Side-chain swaps in a minibinder against a CBS domain-containing protein

The target is a CBS domain-containing protein from an Alphaproteobacteria bacterium.

Target sequence: MRVSELMLRDVTLVPAEDTVQNAARAIADIDTRVILVGAEDRVAGLLTIRDILIRLVAAGLHPTATPVSQVMSSSLFTCTEEDTAEDVAERMAEHRIEQMPVLDAGGRLVGLITRHAAETLLAPSTAP

Starting binder: HKLIISKKEYEDTRELYLKLMIKYLRDEKESEYADEEELKRNIKDLKKAFKAFIKFEKEYENQ

In silico complex, binder last:
């Protein structure tokens, strides 16, 4: 199965200049583990709950005064719509990735694949 | 230098921090990748975040 068949298509980008408060609301209000950071369908980074708790809350920074770019993770793994779910699941397991952005040939964000979705096809089933 | 925030902003931020800490614990419980050392580190980091959260509440009370 291809990534395009399993990916979530309705994916929100948060601007890197936005406040952590606004981005954290997006994480808390949407049942997701990550928020993608970027603009105009280009991803600049990821923001996780751990990023916020460690890099903002534990660091004593205020969410209304701290831009997302200060706390986000800018090193990210991506895949394409044409990648196989098996290959993506292997990369996600190797790098301990729960969610991965899906880009088109032009580098534009077109979706998000979850580890659960990618791994569902790797679990053998005897059901009809 | 003290941060001045409204009561509404304080209450919204406090609720958000609590939701994020609870969600973080739930997500760690559901992770199949976490090993014992990573879990210990994550718990230690969560304790630091909680201590900072308590300090945030105290600073608001004193503004």
């Amino acid at each position: 199965m291809r990534v395009s068949e399993l990916m979530l298509r309705d994916v929100t980008l948060v601007p890197a200049e936005d406040t952590v408060q606004n981005a954290a609301r997006a994480i808390a209000d949407i049942d997701t583990r990550v928020i993608l950071v970027g603009a105009e369908d280009r991803v600049a980074g990821l923001l996780t709950i751990r990023d916020i708790l460690i890099r903002l809350v534990a660091a004593g920074l205020h969410p209304t005064a701290t831009p997302v770019s200060q706390v986000m993770s800018s090193s990210l793994f991506t895949c394409t719509e044409e990648d196989t779910a098996e290959d993506v699941a292997e990369r996600m397991a190797e790098h301990r990735i729960e969610q991965m952005p899906v880009l088109d040939a032009g580098g534009r964000l077109v979706g998000l694949i979850t580890r659960h979705a990618a791994e569902t096809l790797l679990a053998p089933s005897t059901a009809p | 230098h003290k941060l001045i925030i409204s009561k509404k902003e304080y209450e919204d931020t406090r609720e958000l921090y609590l939701k994020l800490m609870i969600k973080y614990l739930r997500d760690e419980k559901e992770s199949e990748y976490a090993d014992e050392e990573e879990l210990k580190r994550n718990i230690k980091d969560l304790k630091k975040a909680f201590k900072a959260f308590i300090k945030f509440e105290k600073e608001y009370e004193n503004q």

All structures and binding effects described here are computed, not measured.

1. Y24W/K48W comes out behind in the prediction, so the starting binder remains the reference, the best design so far on which each variant is built. Binder W24 covers the same target residues as the tyrosine (I49, R50 and L53), and W48 reaches target I54. The added bulk brings no apparent benefit, while binder Y33 loses its hydrogen bond to target E119.

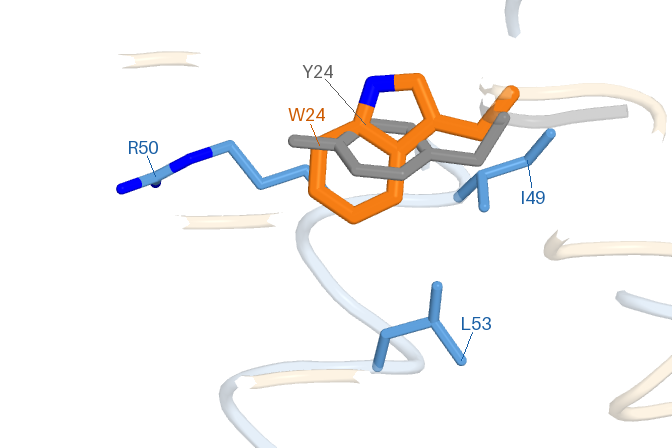
Y24W beside target I49, R50 and L53, with the old side chain gray, the new one orange and the target's residues blue. Throughout, dashed lines are the polar contacts of just the one model drawn; the text counts only contacts that most of the models share.

2. Y33D/A49S is predicted to impair binding. In the binder's connecting loop, Y33 lies against target A93, R96 and R115 and hydrogen-bonds to E119, whereas the short aspartate finds no lasting partner. S49 in helix 2 keeps alanine's contacts with target L53 and V57 and adds A58, making the lost ring the likelier cause.

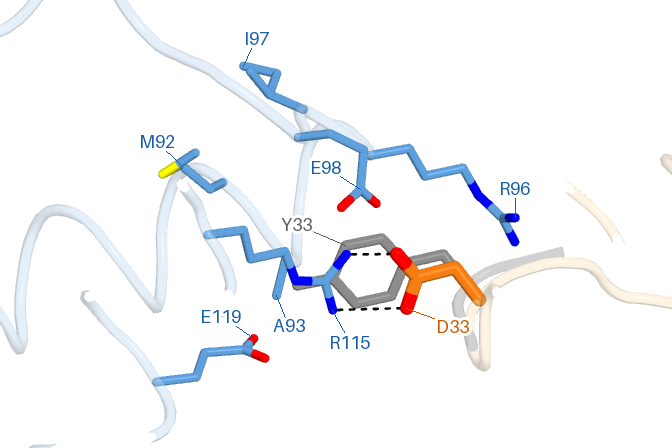
Y33D with target A93, R96, R115 and E119.

3. With E9Y/L16W/Y33F/D45E, predicted binding is reduced. The swaps remove the groups that hydrogen-bond to target T64 and E119, enlarge the leucine facing target A24, and lengthen the acid paired with target R50. The variant cannot be placed reliably, so any of these could be responsible.

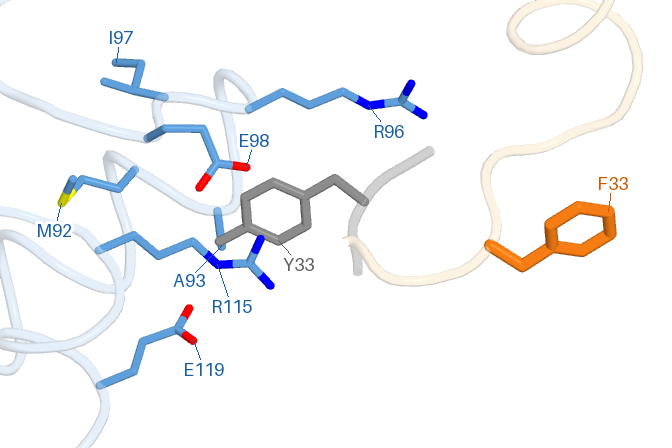
Y33F overlaid on the reference pose, near target R96, R115 and E119.

4. D12F/Y24L/E30F/S31D is predicted to be strongly deleterious. Of the replaced binder residues, only Y24 has substantial contacts, with target I49, R50 and L53. Leucine may fit there poorly, or the new phenylalanines may be ill suited to sites near target R25 and R33, but no dependable pose emerges to settle it.

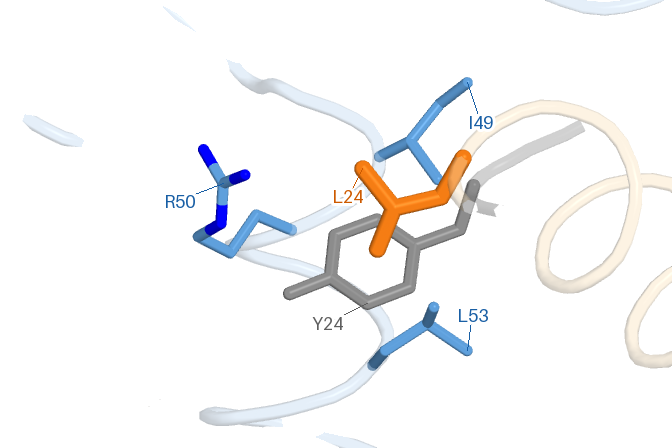
Y24L with target I49, R50 and L53.

5. Y24Q/A52G is predicted to improve binding and becomes the reference. Q24 in helix 1 still meets target I49 and L53 but leaves R50, which binder R41 now touches. G52 in helix 2 only grazes target V57 and A58, where alanine sat snugly. A slim, polar side chain may suit position 24, between hydrophobic and charged surfaces, better than a ring or leucine, though neither swap is tested alone.

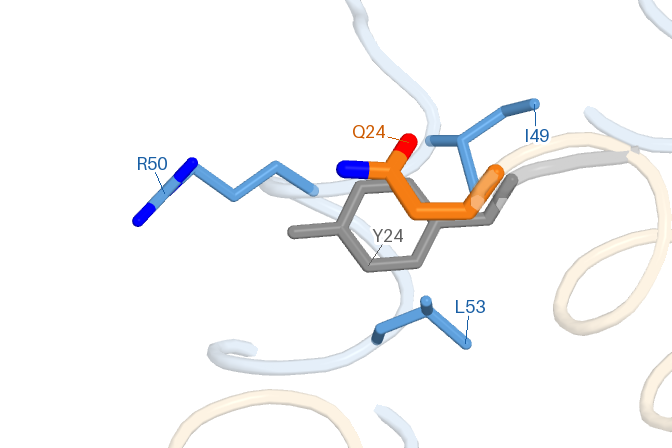
Y24Q with target I49, R50 and L53.

6. I5A/L20K/E30H/K48R falls far behind in the prediction, and its placement is uncertain. In the reference, binder L20 in helix 1 nestles among target A24, I49 and I52, where a lysine charge would probably be costly to bury. Shortening binder I5, which rests on target H62, could add to the loss.

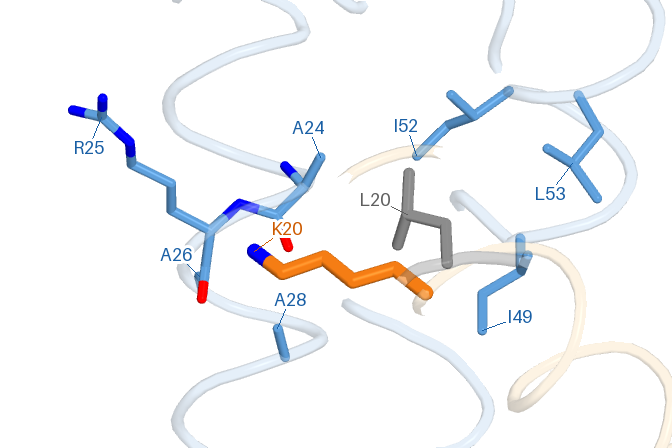
L20K overlaid on the reference pose, among target A24, I49 and I52.

7. L46F/F53L is predicted to diminish binding. Both helix 2 positions are marginal here: binder L46 brushes target L53 and F46 holds no stable contact, while either residue at binder position 53 just reaches target V57. Contacts with target Q21, P63 and E98 disappear elsewhere, suggesting that the binder's helices shift.

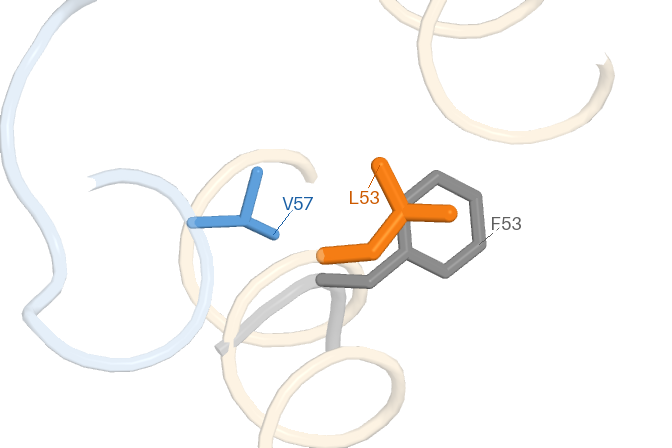
Binder F53L beside target V57.

8. For S31F/F56A, predicted binding is sharply reduced. Phenylalanine cannot reproduce a serine side chain's hydrogen bonding, and binder S31 is bonded to target E98. Alanine lacks the ring that binder F56 lays against target H62. Both losses are plausible causes, but the modelled complex is too uncertain to separate them.

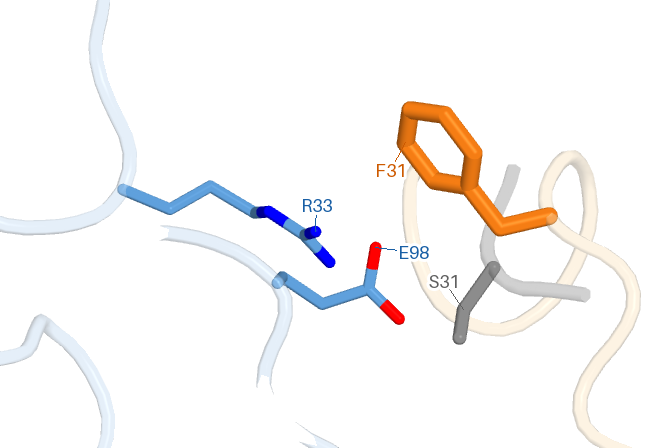
S31F with target R33 and E98.

9. L20W/D27Q is predicted to impair binding severely, leaving no trustworthy pose. Tryptophan is hydrophobic but may be too large for leucine's site among target A24, I49 and I52. The other swap removes a negative charge beside target R33, which binder D27 touches and engages through a backbone hydrogen bond.

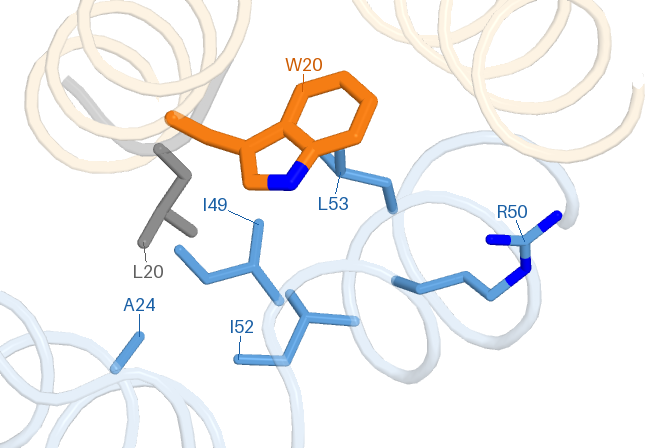
L20W overlaid on the reference pose, among target A24, I49, I52 and L53.

10. L16R/D35Y comes out well behind in the prediction. Binder L16 lies against target Q21, A24 and R25, so arginine would bring like charges together. Tyrosine in the loop also forfeits the salt bridge from binder D35 to target R96. This electrostatic explanation is an inference, since the new contacts are unresolved.

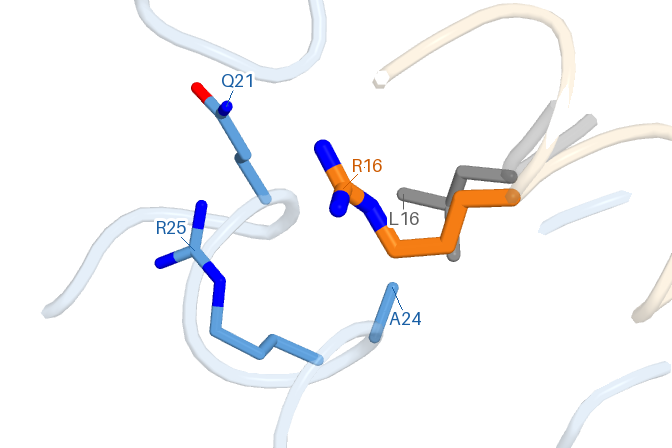
L16R with target Q21, A24 and R25.

11. T13N/M21F is predicted to be deleterious. In helix 1, N13 keeps target P63 and adds a hydrogen bond to target Q21, while F21 settles onto target L53. Salt bridges to target R33 and R50 appear, but hydrogen bonds to target T32, R33 and E98 vanish. These mixed changes do not readily explain the result.

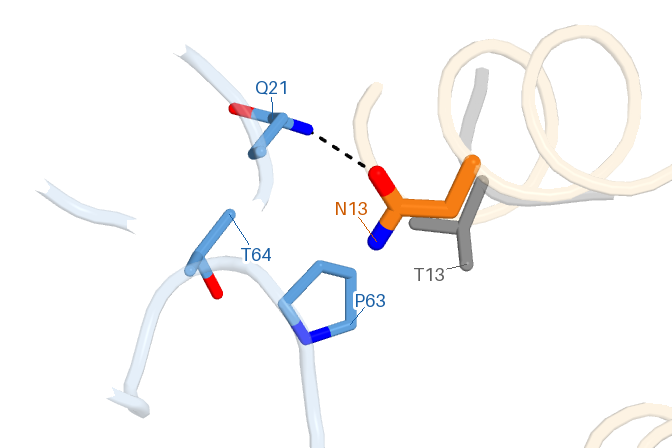
T13N with target Q21, P63 and T64.

12. T13Y/Y17F/K19T/F56Y is predicted to boost binding, and all four swaps pass into the reference. Where threonine reached only target P63, Y13 spans L56, V57 and P63, the patch formerly covered by binder Y17. F17 now lies on target L53 and V57, so the two rings plausibly cover this hydrophobic surface better than one. Binder Y56 stays on target H62, T19 skims target A28, and D27 gains a salt bridge to target R33. No swap can be credited alone.

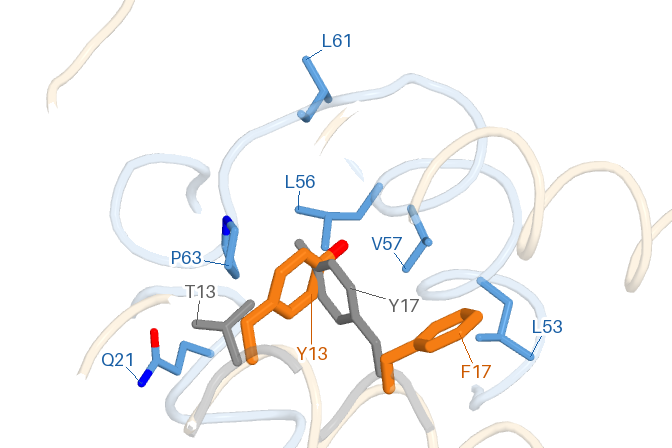
Y17F and T13Y with target L53, L56, V57 and P63.

13. L20R/E30D/R41Y/G52R greatly reduces predicted binding, and no clear docking arrangement emerges. Arginine at binder position 20 would push a charge against target I49 and I52, echoing the earlier lysine. At binder position 52, it would put a long side chain where glycine sits close to target V57 and A58.

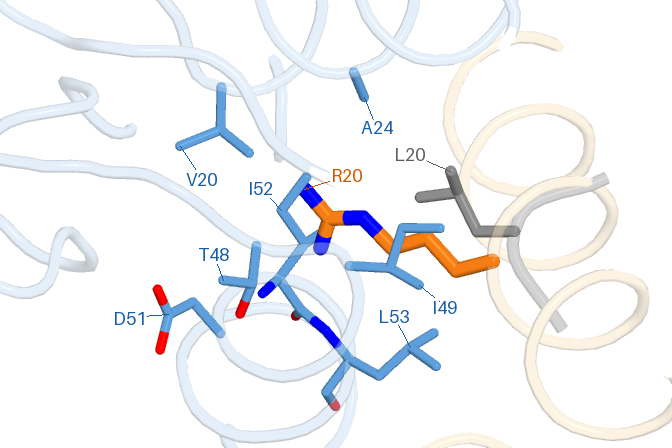
L20R overlaid on the reference pose, among target A24, I49 and I52.

14. E9L/M21Y/Y33D/N42V is predicted to diminish binding markedly. Binder E9 and N42 hydrogen-bond to target T64 and R50 respectively, which leucine and valine side chains cannot do. Binder Y33 has no persistent partner in this reference, so the lost polar bonds are the readier explanation, although the variant's own pose is unreliable.

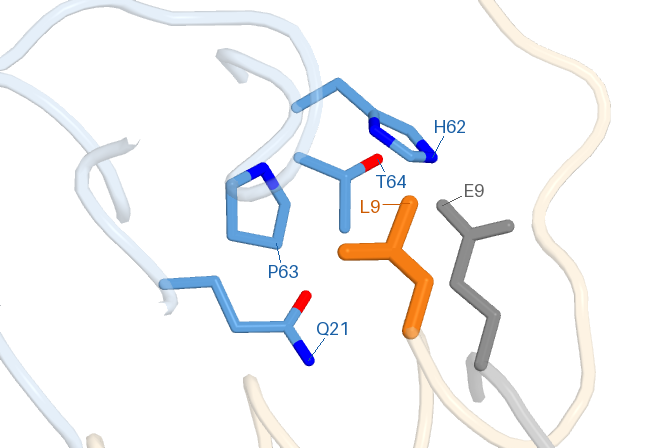
E9L overlaid on the reference pose, near target H62, P63 and T64.

15. F17H/Y33K lands far behind in the prediction, without a well-defined complex. Histidine is more polar than phenylalanine and probably a poorer partner for target L53 and V57. The lysine could also be repelled by target R96 and R115, which this binder loop faces in the starting design.

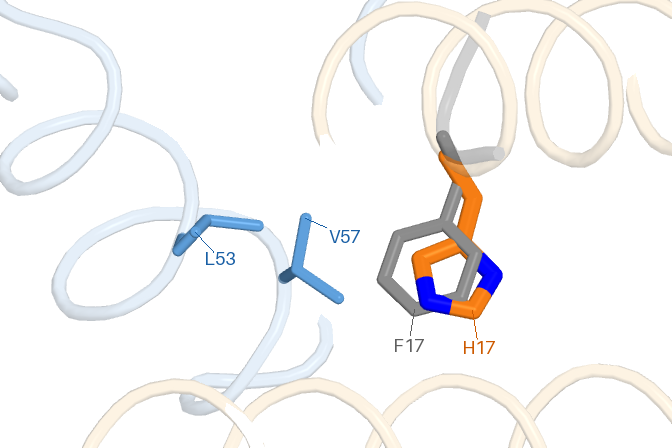
F17H with target L53 and V57.

16. Y13I/M21Y is predicted to impair binding substantially. Binder I13 touches target Q21 and P63 but gives up L56 and V57. Binder F17 shifts toward the vacated patch and leaves target L53, and E9 loses its hold on target T64. Since binder Y21 keeps methionine's contact with target L53, the missing ring at position 13 seems the main cause.

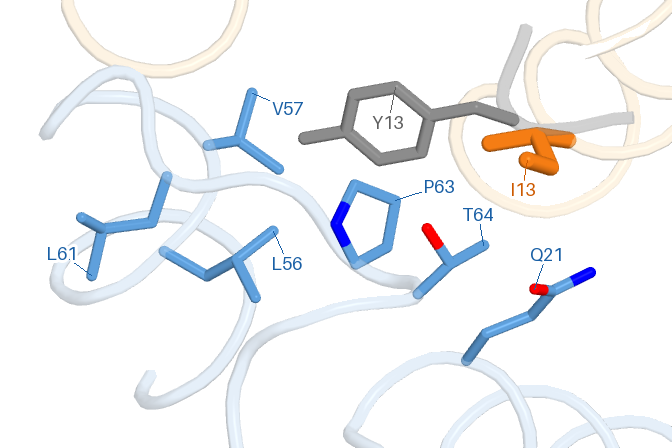
Y13I with target Q21, L56, V57 and P63.

17. M21Y/A49S comes out ahead in the prediction and is adopted as the reference. Binder S49 meets target V57 as well as L53, while Y21 eases away from L53. Binder E28 gains a salt bridge to target R50, and R41 no longer sits near that like charge, so the benefit may be indirect. Each swap appears earlier in a losing variant, suggesting that its companions or background mattered there.

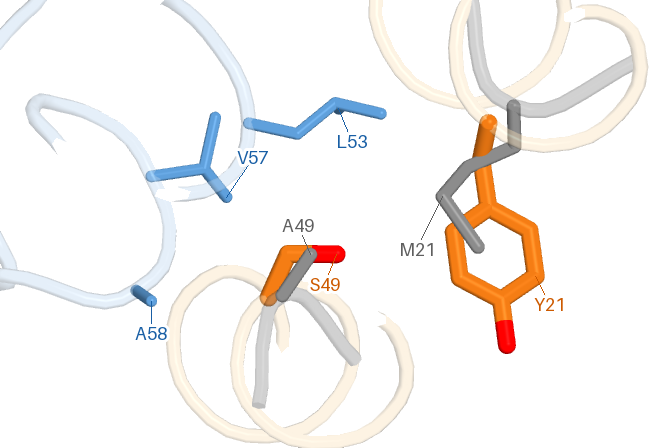
A49S and M21Y with target L53, V57 and A58.

18. With E28N/Y33W/S49V/G52M, predicted binding is much reduced. Asparagine gives up the salt bridge to target R50, and tryptophan enlarges the ring beside target R115. Valine and methionine may crowd the close approach of helix 2 to target L53, V57 and A58, though the model offers no firm placement to confirm this.

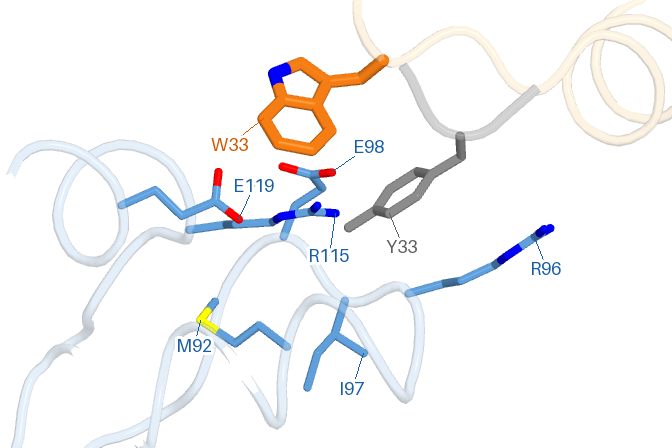
Y33W overlaid on the reference pose, near target R96, R115 and E119.

19. L20F/E28R/S49V/E59A is predicted to be highly deleterious, and its contacts cannot be assigned. The swaps add bulk against target I49 and I52, reverse the charge facing target R50, put a branched residue beside target L53 and V57, and remove a hydrogen bond to target H62. Each could contribute.

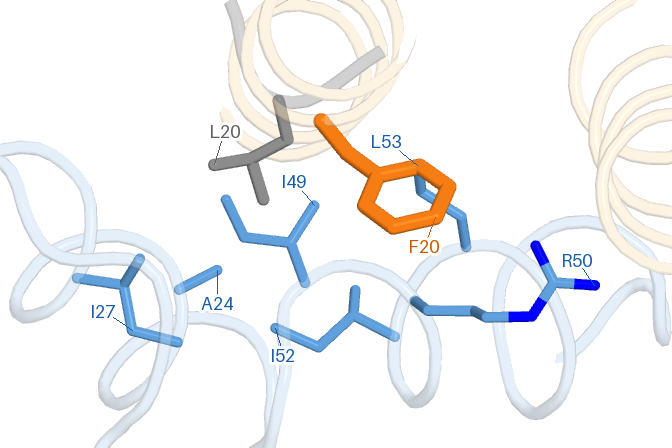
L20F overlaid on the reference pose, among target A24, I49, I52 and L53.

The best design is variant 17, which carries T13Y/Y17F/K19T/M21Y/Y24Q/A49S/A52G/F56Y. Its predicted binding is greatly improved over the start, and its interface is modelled with confidence.

Final binder: HKLIISKKEYEDYRELFLTLYIKQLRDEKESEYADEEELKRNIKDLKKSFKGFIKYEKEYENQ

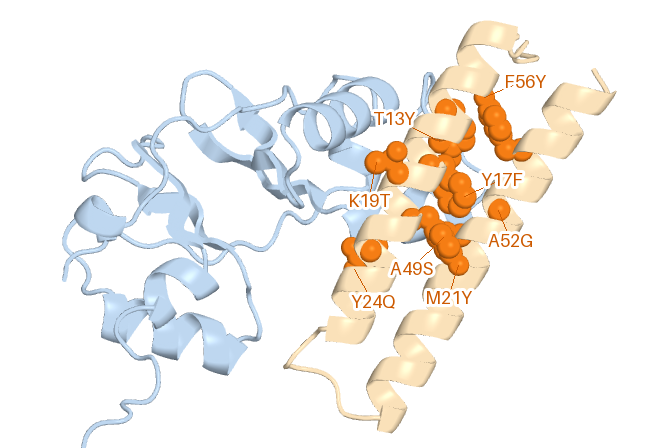
The final complex, with the target pale blue, the binder pale orange and side chains that differ from the start as orange spheres.

The predictions favor a binder whose first helix covers the target's hydrophobic surface at I49, I52, L53, L56, V57 and P63. That means aromatic rings at binder positions 13 and 17, leucine at 20 and a slim polar residue such as glutamine at 24. On helix 2, small residues at 49 and 52 are favored opposite target V57.

Around this core, the favored design meets target arginines with acids: binder D27 pairs with R33, E28 and D45 with R50, and E38 with R96. Binder E9 hydrogen-bonds to target T64, while L3, I5, Y56 and E59 gather around target H62.

The predictions argue against charge or extra bulk at binder position 20, a smaller side chain at 13, histidine at 17, larger residues at 49 and 52, new positive charges near the target's arginines, and stripping polar groups from the rim. Because every variant combines swaps, these preferences are inferred from patterns across variants.